A single methionine stands out in a binding site otherwise rich in charged side chains, which spans helix, strand and loop on the bacterial copper chaperone CopZ. The binder was an antibody Fv. Every structure and binding effect described here was predicted by computation, and none was measured.

Target: MADKREILNVGGMSCEMCAKSVARALKTLDGVHHVKVELDDDLVEVDYDESKVELAALKKAVEEAGYDIV

Starting Fv: VH: QVQLQESGPGLVKPSETLSLTCTVSGGSIEISKRRWGWIRQPPGKGLEWIGSIYRGGITSYNPSLKSRVTISVDTSKNQFSLKMNSMTAADTAVYYCARILRTLILDGGSRLVRSFAYWGQGTLVTVSS VL: QSALTQPPSVSGAPGQRVAISCTGSSANIGAGNSVHWYQQLPRTAPKLLIYGNKFRASGVPDRFSGSQSGTSASLVITGLQPEDEADYFCQSFDDSLNAEVFGTGTKVTVL

Computed backbone of the complex, before any changes:
Amino acid sequence: MADKREILNVGGMSCEMCAKSVARALKTLDGVHHVKVELDDDLVEVDYDESKVELAALKKAVEEAGYDIV
Amino acid sequence: QVQLQESGPGLVKPSETLSLTCTVSGGSIEISKRRWGWIRQPPGKGLEWIGSIYRGGITSYNPSLKSRVTISVDTSKNQFSLKMNSMTAADTAVYYCARILRTLILDGGSRLVRSFAYWGQGTLVTVSS
Amino acid sequence: QSALTQPPSVSGAPGQRVAISCTGSSANIGAGNSVHWYQQLPRTAPKLLIYGNKFRASGVPDRFSGSQSGTSASLVITGLQPEDEADYFCQSFDDSLNAEVFGTGTKVTVL
Repeated sequence: MADKREILNVGGMSCEMCAKSVARALKTLDGVHHVKVELDDDLVEVDYDESKVELAALKKAVEEAGYDIV
Repeated sequence: QVQLQESGPGLVKPSETLSLTCTVSGGSIEISKRRWGWIRQPPGKGLEWIGSIYRGGITSYNPSLKSRVTISVDTSKNQFSLKMNSMTAADTAVYYCARILRTLILDGGSRLVRSFAYWGQGTLVTVSS
Repeated sequence: QSALTQPPSVSGAPGQRVAISCTGSSANIGAGNSVHWYQQLPRTAPKLLIYGNKFRASGVPDRFSGSQSGTSASLVITGLQPEDEADYFCQSFDDSLNAEVFGTGTKVTVL
């Protein structure tokens, strides 16, 4: 397994429920291992298997959840 | 990465007021979103939380110190400060400022944790006549 | 007395395993409040090591691990290295005291 870590700057996460929505959207993708949201910096850290999911799919999942990638 | 640096007098007389400042660099204090705290450590002893400031100026204080402590922020200088009245020899300690992070963890369910993630180098304050 | 109690010291030879307990109560760890761990090297500031009971902070080697059960928590160091010689503090929130509380601290000695 090829683990990769990406840090996304996600705009519009103003509350805990917003962060939960983003984290849940990412966690449902096959190949995503862990999602951490640093709420006060608008950062989302994703650990994933790059052979199963691409960065573009991570970004699309965030956007489909209703939030902007900055 | 934000960096924190404490400044202030190293020597304070008994009954006087301690005033310390934490200067934030490499990033903004951004008090509307970010959280900051003060912790102290008497020489050779453990750590004691003094208080925290967050959400535009809301403060939380250790109840054992609350009557003597004020934490404030100056966003124009990218600084936050500690005042502690009525200092005694028991208040001799290394004083640290720190940044508090809130992290959402998906761990069976979801939970929000708060940790003291970044610390200044500390400044020794001695209370002596 | 202290809301979070740790052994004053533990020791091990290089490569061995050491464990540090953090004994709390129903007012802190037992209330579901997360446990964090800090490493303090001699004459330096504390550094966040473990947060949220078991998650390693950035740059922390995987030989450090944390766990929580009931009213207690544990920090385990495997493959002990000379540079691990430091003081270690647990930390949680105490609902009764309405305060962040740190453990009494444990000095780890590498033999």

H: and L: mark the antibody's heavy and light chains, each numbered sequentially, and residues without a prefix belong to the target. The starting Fv could not be placed on CopZ with confidence.

## Mutant 1

H:K33H/R34Y/L106W was expected to hurt binding relative to the start. It replaced two basic CDR-H1 residues with rings and enlarged a CDR-H3 leucine. Neither design had a reliable pose, so no contact could explain the result.

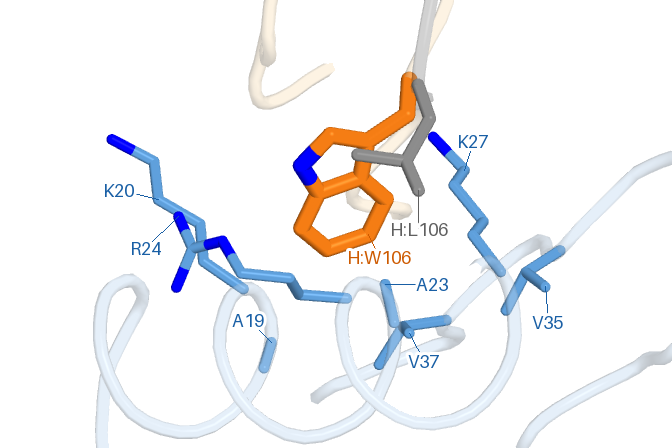
H:L106W near Ala23, Lys27 and Val35, with the old side chain gray, the new one orange and target residues blue. Here and below, any dashes link polar atoms that lie close in one sampled model; the description keeps to bonds found in a majority of the models.

## Mutant 2

The CDR-H3 pair H:T103N/L104W was also expected to hurt. An amide followed by a bulky indole left the binding mode unresolved, and the start remained the best design so far.

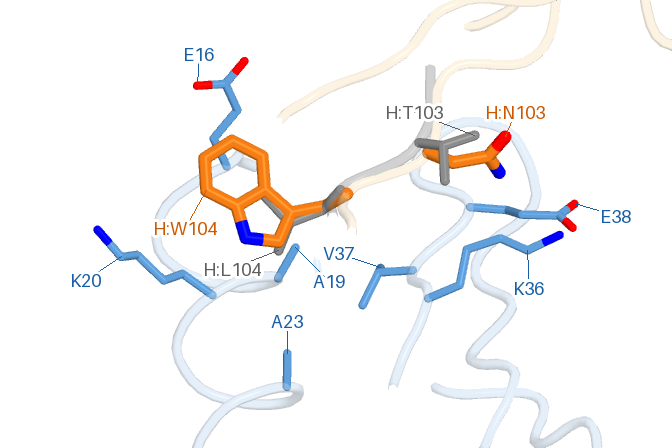
H:T103N/L104W near Ala19, Lys20, Val37 and Glu38.

## Mutant 3

With H:L101D/L104P, the expected effect was again to hurt. Aspartate added negative charge to CDR-H3 and proline removed a backbone NH, but without a dependable pose neither could be blamed.

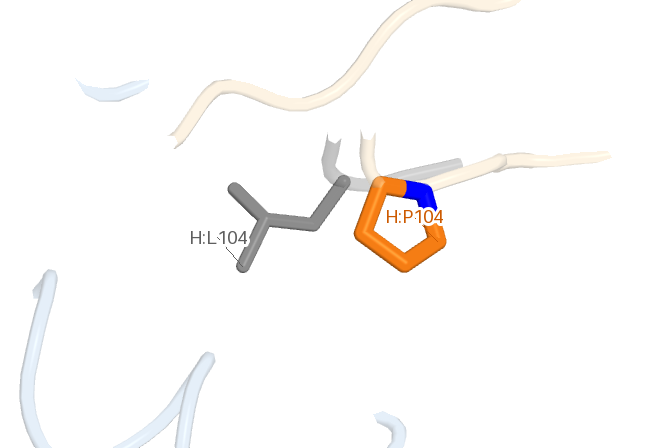
H:L104P, with the old binder laid onto the new pose and no target residue close enough to draw.

## Mutant 4

H:R35K/T103R with L:Y51W was expected to hurt binding. It exchanged basic residues in CDR-H1, added positive charge to CDR-H3 and enlarged a framework aromatic. The placement stayed too uncertain to interpret.

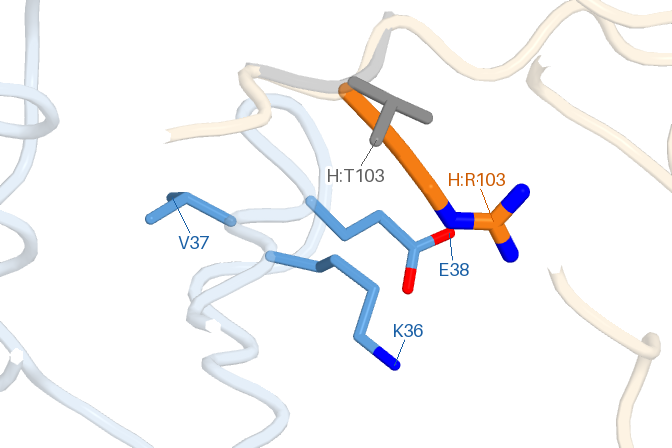
H:T103R near Lys36, Val37 and Glu38.

## Mutant 5

Replacing two CDR-H3 arginines, H:R99N/R102W, was expected to hurt. Losing positive charge could matter at a site with so many acids, though no trustworthy pose supported that inference.

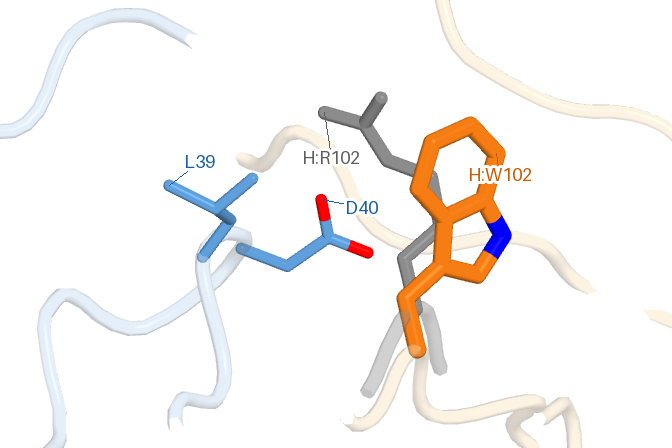
H:R102W near Leu39 and Asp40.

## Mutant 6

H:L101R/L104Y was expected to help greatly and became the best design so far. A confident pose emerged, with both new CDR-H3 residues at the interface. H:Arg101 lay against Glu38 and formed a salt bridge with it, which leucine could not do. H:Tyr104 rested on Ala19, Lys20 and Ala23 of the helix and on strand residue Val37, while its backbone hydrogen-bonded to that of Val37.

Small alanines and the aliphatic stem of a lysine can offer a ring a shallow bed. Charge pairing and ring packing probably both contributed, but they were not tested separately.

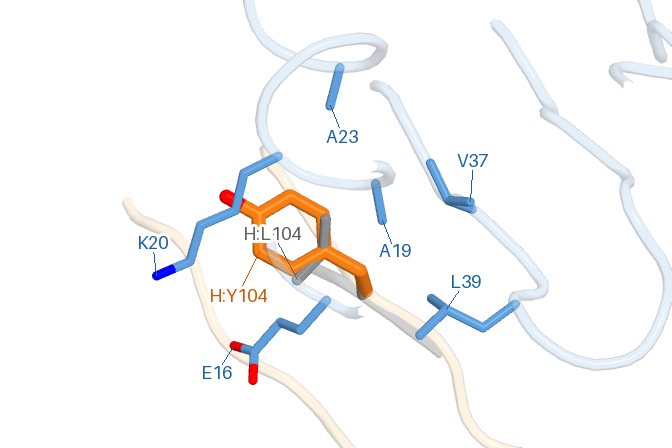
H:L104Y near Ala19, Lys20, Ala23 and Val37.

## Mutant 7

H:T103Y/Y104H was expected to hurt badly, and the pose became unreliable. H:Thr103 had touched Glu38 and hydrogen-bonded to it. A much longer tyrosine may not reproduce that geometry, while the smaller, more polar histidine may cover the helix less well than H:Tyr104 had.

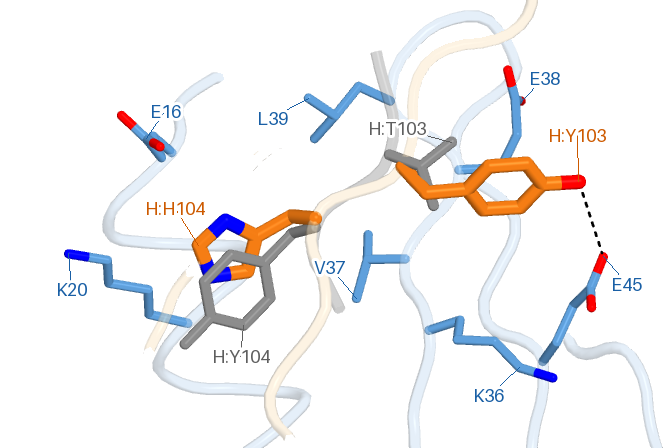
H:T103Y/Y104H near Lys20, Val37 and Glu38.

## Mutant 8

The CDR-H3 mutations H:L112W/S115T were expected to help and were carried forward. H:Leu112 had contacted only Glu16, whereas tryptophan also reached Ala19 and Leu39. Position H:115 made no lasting contact with either side chain, so broader nonpolar coverage by the indole was the likelier explanation.

Elsewhere, H:Arg102 gained a salt bridge to Glu16 but gave up its packing and backbone hydrogen bond with Leu39. H:Arg34 lost a hydrogen bond to the Asp40 backbone.

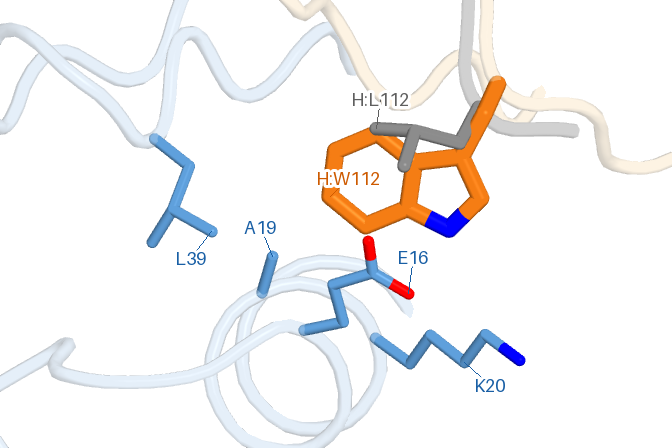
H:L112W near Glu16, Ala19 and Leu39.

## Mutant 9

Combining H:G57A/G108E with L:F55Y was expected to help, giving a new best design so far. H:57 in CDR-H2 made no persistent contact before or after. In CDR-H3, H:Gly108 had grazed Lys27, and glutamate grazed His34 instead. In CDR-L2, L:Tyr55 kept the phenylalanine's packing on Lys36 but not on His34. These small shifts did not explain the gain.

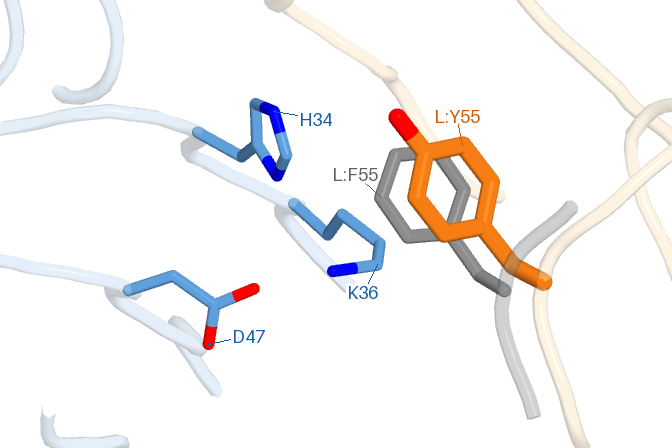
L:F55Y near His34, Lys36 and Asp47.

## Mutant 10

H:R35I/Y54G/E108D/R114K was expected to help as well, and all four mutations were kept. H:35 in CDR-H1 and H:54 in CDR-H2 stayed out of steady contact. The shorter H:Asp108 no longer brushed His34, and H:Lys114 lost the arginine's salt bridge to Glu16. Since contacts were only lost, any benefit may have been indirect, perhaps through loop shape.

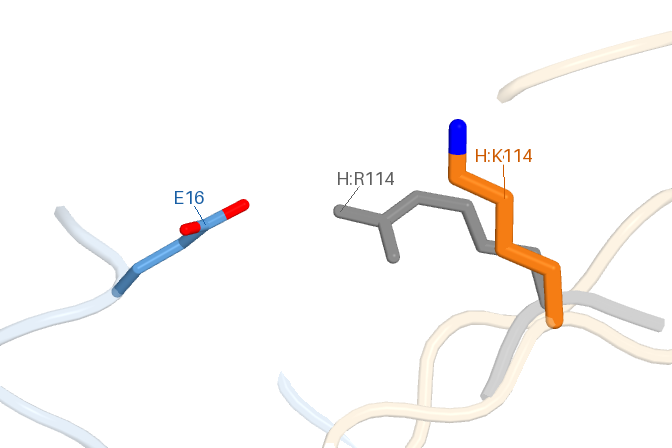
H:R114K near Glu16.

## Mutant 11

For H:K33T/R102Y/L106I with L:Y55K, the expectation was that it would hurt severely. H:Lys33 had packed against Asp40 and paired with Asp42, but threonine only skimmed Asp40. H:Tyr102 hydrogen-bonded to Glu16 in place of the arginine's salt bridges to Glu16 and Asp40. H:Ile106 preserved the leucine's contacts with Ala23, Lys27 and the Val35 backbone, and added Arg24.

L:Lys55 left Lys36 for His34 and Asp47, bringing its positive charge close to Arg5. H:Trp112 also lost Leu39. New salt bridges from H:Arg55 to Glu16 and H:Arg99 to Asp40 evidently did not compensate. Lost charge pairs and like-charge repulsion were both plausible causes.

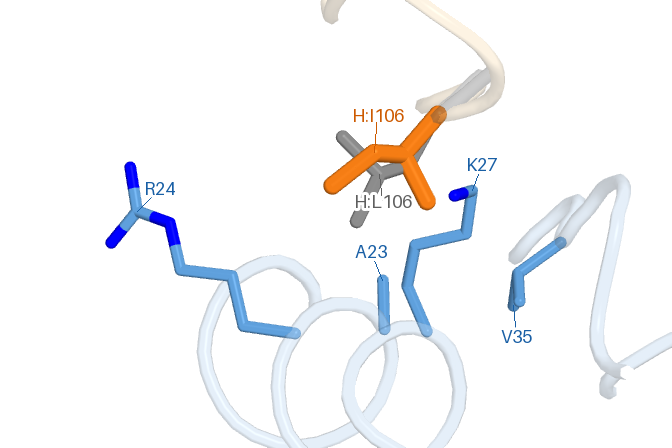
H:L106I near Ala23, Arg24, Lys27 and Val35.

## Mutant 12

H:Y104F with L:Y51W was expected to hurt. Phenylalanine retained Lys20, Ala23 and the backbone bond to Val37, but no longer reached Ala19. Framework position L:51 packed on Lys36 with either ring, and H:Leu106 picked up Arg24. The tyrosine hydroxyl may have improved the fit along the helix, although the light-chain mutation could also have been responsible.

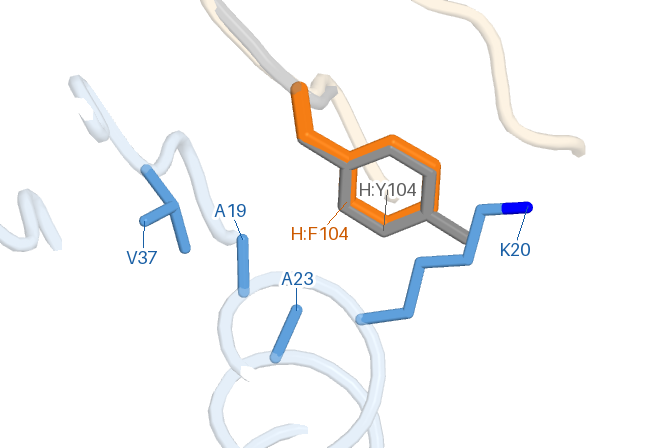
H:Y104F near Ala19, Lys20, Ala23 and Val37.

## Mutant 13

The CDR-H3 set H:T103I/L106I/D107S/W112R was expected to hurt a great deal, and confidence in the pose was lost. Isoleucine lacked the hydroxyl that H:Thr103 had offered Glu38, and arginine put a flexible charge where H:Trp112 had covered Ala19 and Leu39. H:Asp107 had rested on His34. Isoleucine at H:106 had kept its contacts in mutant 11, making it a less likely cause.

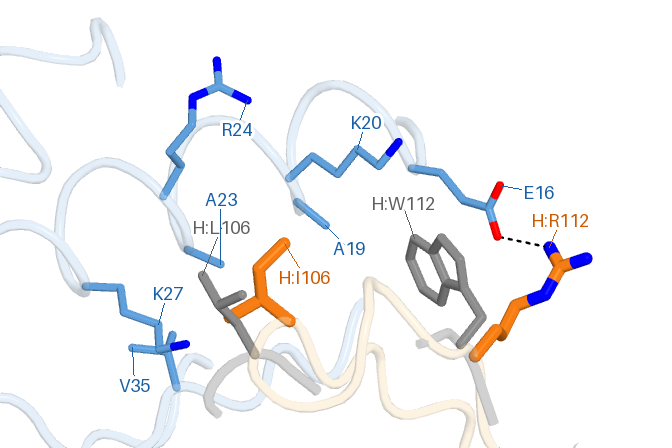
H:L106I/W112R near Glu16, Ala19, Ala23 and Lys27.

## Mutant 14

H:R34K/R99F/R102N/T103W was expected to hurt sharply. H:Lys34 preserved the salt bridge to Asp41, but H:Phe99 lost its own and H:Asn102 lost those to Glu16 and Asp40. Both neutral replacements made only glancing contact. H:Trp103 spread over Lys36, Glu38 and Glu45 without the threonine's hydrogen bond.

H:Arg101 gained a salt bridge to Asp41 and the light chain made new hydrogen bonds to Glu45 and the Arg5 backbone, while H:Trp112 lost Leu39. The result suggested that the acidic loop was better served by the original arginines.

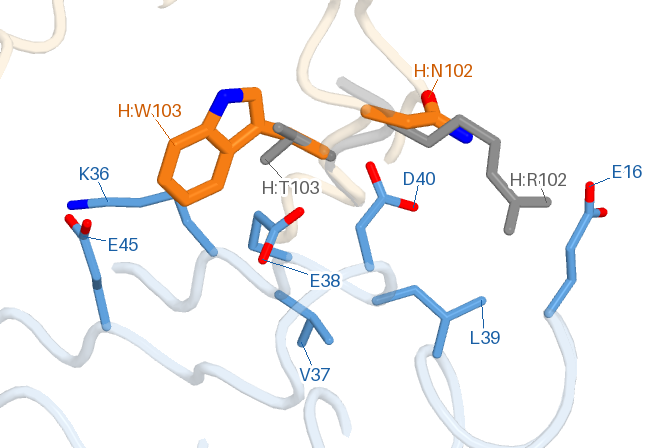
H:R102N/T103W near Glu16, Lys36, Glu38 and Asp40.

## Mutant 15

H:R34K/R101L/Y104L/W112L was expected to hurt heavily, and no dependable pose remained. Restoring the three starting leucines removed the charge that paired with Glu38 and the rings that covered the helix and Leu39. Lysine at H:34 had still paired with Asp41 in mutant 14, so the reversions were the more probable cause.

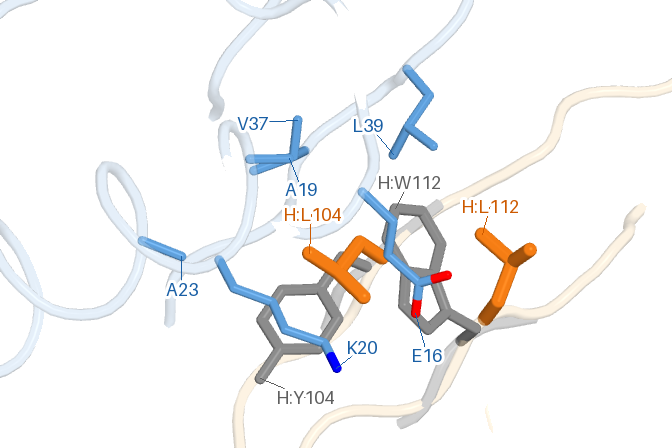
H:Y104L/W112L near Glu16, Ala19, Ala23 and Leu39.

## The resulting design

Mutant 10 was the best overall, with a confident modelled interface and far better predicted binding than the start. It carried H:R35I/Y54G/G57A/L101R/L104Y/G108D/L112W/R114K/S115T and L:F55Y.

Final Fv: VH: QVQLQESGPGLVKPSETLSLTCTVSGGSIEISKRIWGWIRQPPGKGLEWIGSIGRGAITSYNPSLKSRVTISVDTSKNQFSLKMNSMTAADTAVYYCARIRRTYILDDGSRWVKTFAYWGQGTLVTVSS VL: QSALTQPPSVSGAPGQRVAISCTGSSANIGAGNSVHWYQQLPRTAPKLLIYGNKYRASGVPDRFSGSQSGTSASLVITGLQPEDEADYFCQSFDDSLNAEVFGTGTKVTVL

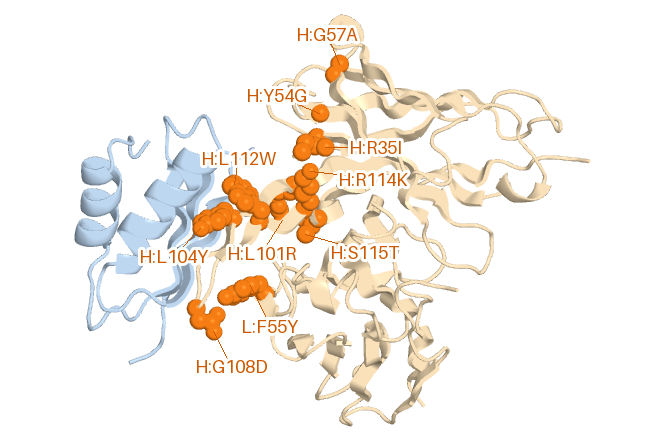
The final complex, with CopZ pale blue, the Fv pale orange and side chains that differ from the start as orange spheres.

## What CopZ wants from a binder

The predictions favored an interface led by CDR-H3, with basic side chains facing the target's acids: H:Arg101 at Glu38, H:Arg102 at Glu16 and Asp40, H:Arg99 and H:Arg34 at Asp41, and H:Lys33 at Asp42. They also favored the small hydroxyl side chain of H:Thr103 beside Glu38.

The nonpolar surface suited tyrosine at H:104, tryptophan at H:112 and an aliphatic residue at H:106, with the backbones of H:104 and H:106 bonded to Val37 and Val35. H:Ile105, L:Tyr51 and L:Tyr55 packed against Lys36.

The predictions disfavored designs that neutralized those basic residues, replaced H:Thr103, H:Tyr104 or H:Trp112, or placed positive charge near Arg5. Mutations always came in groups, so each single-position preference remained an inference.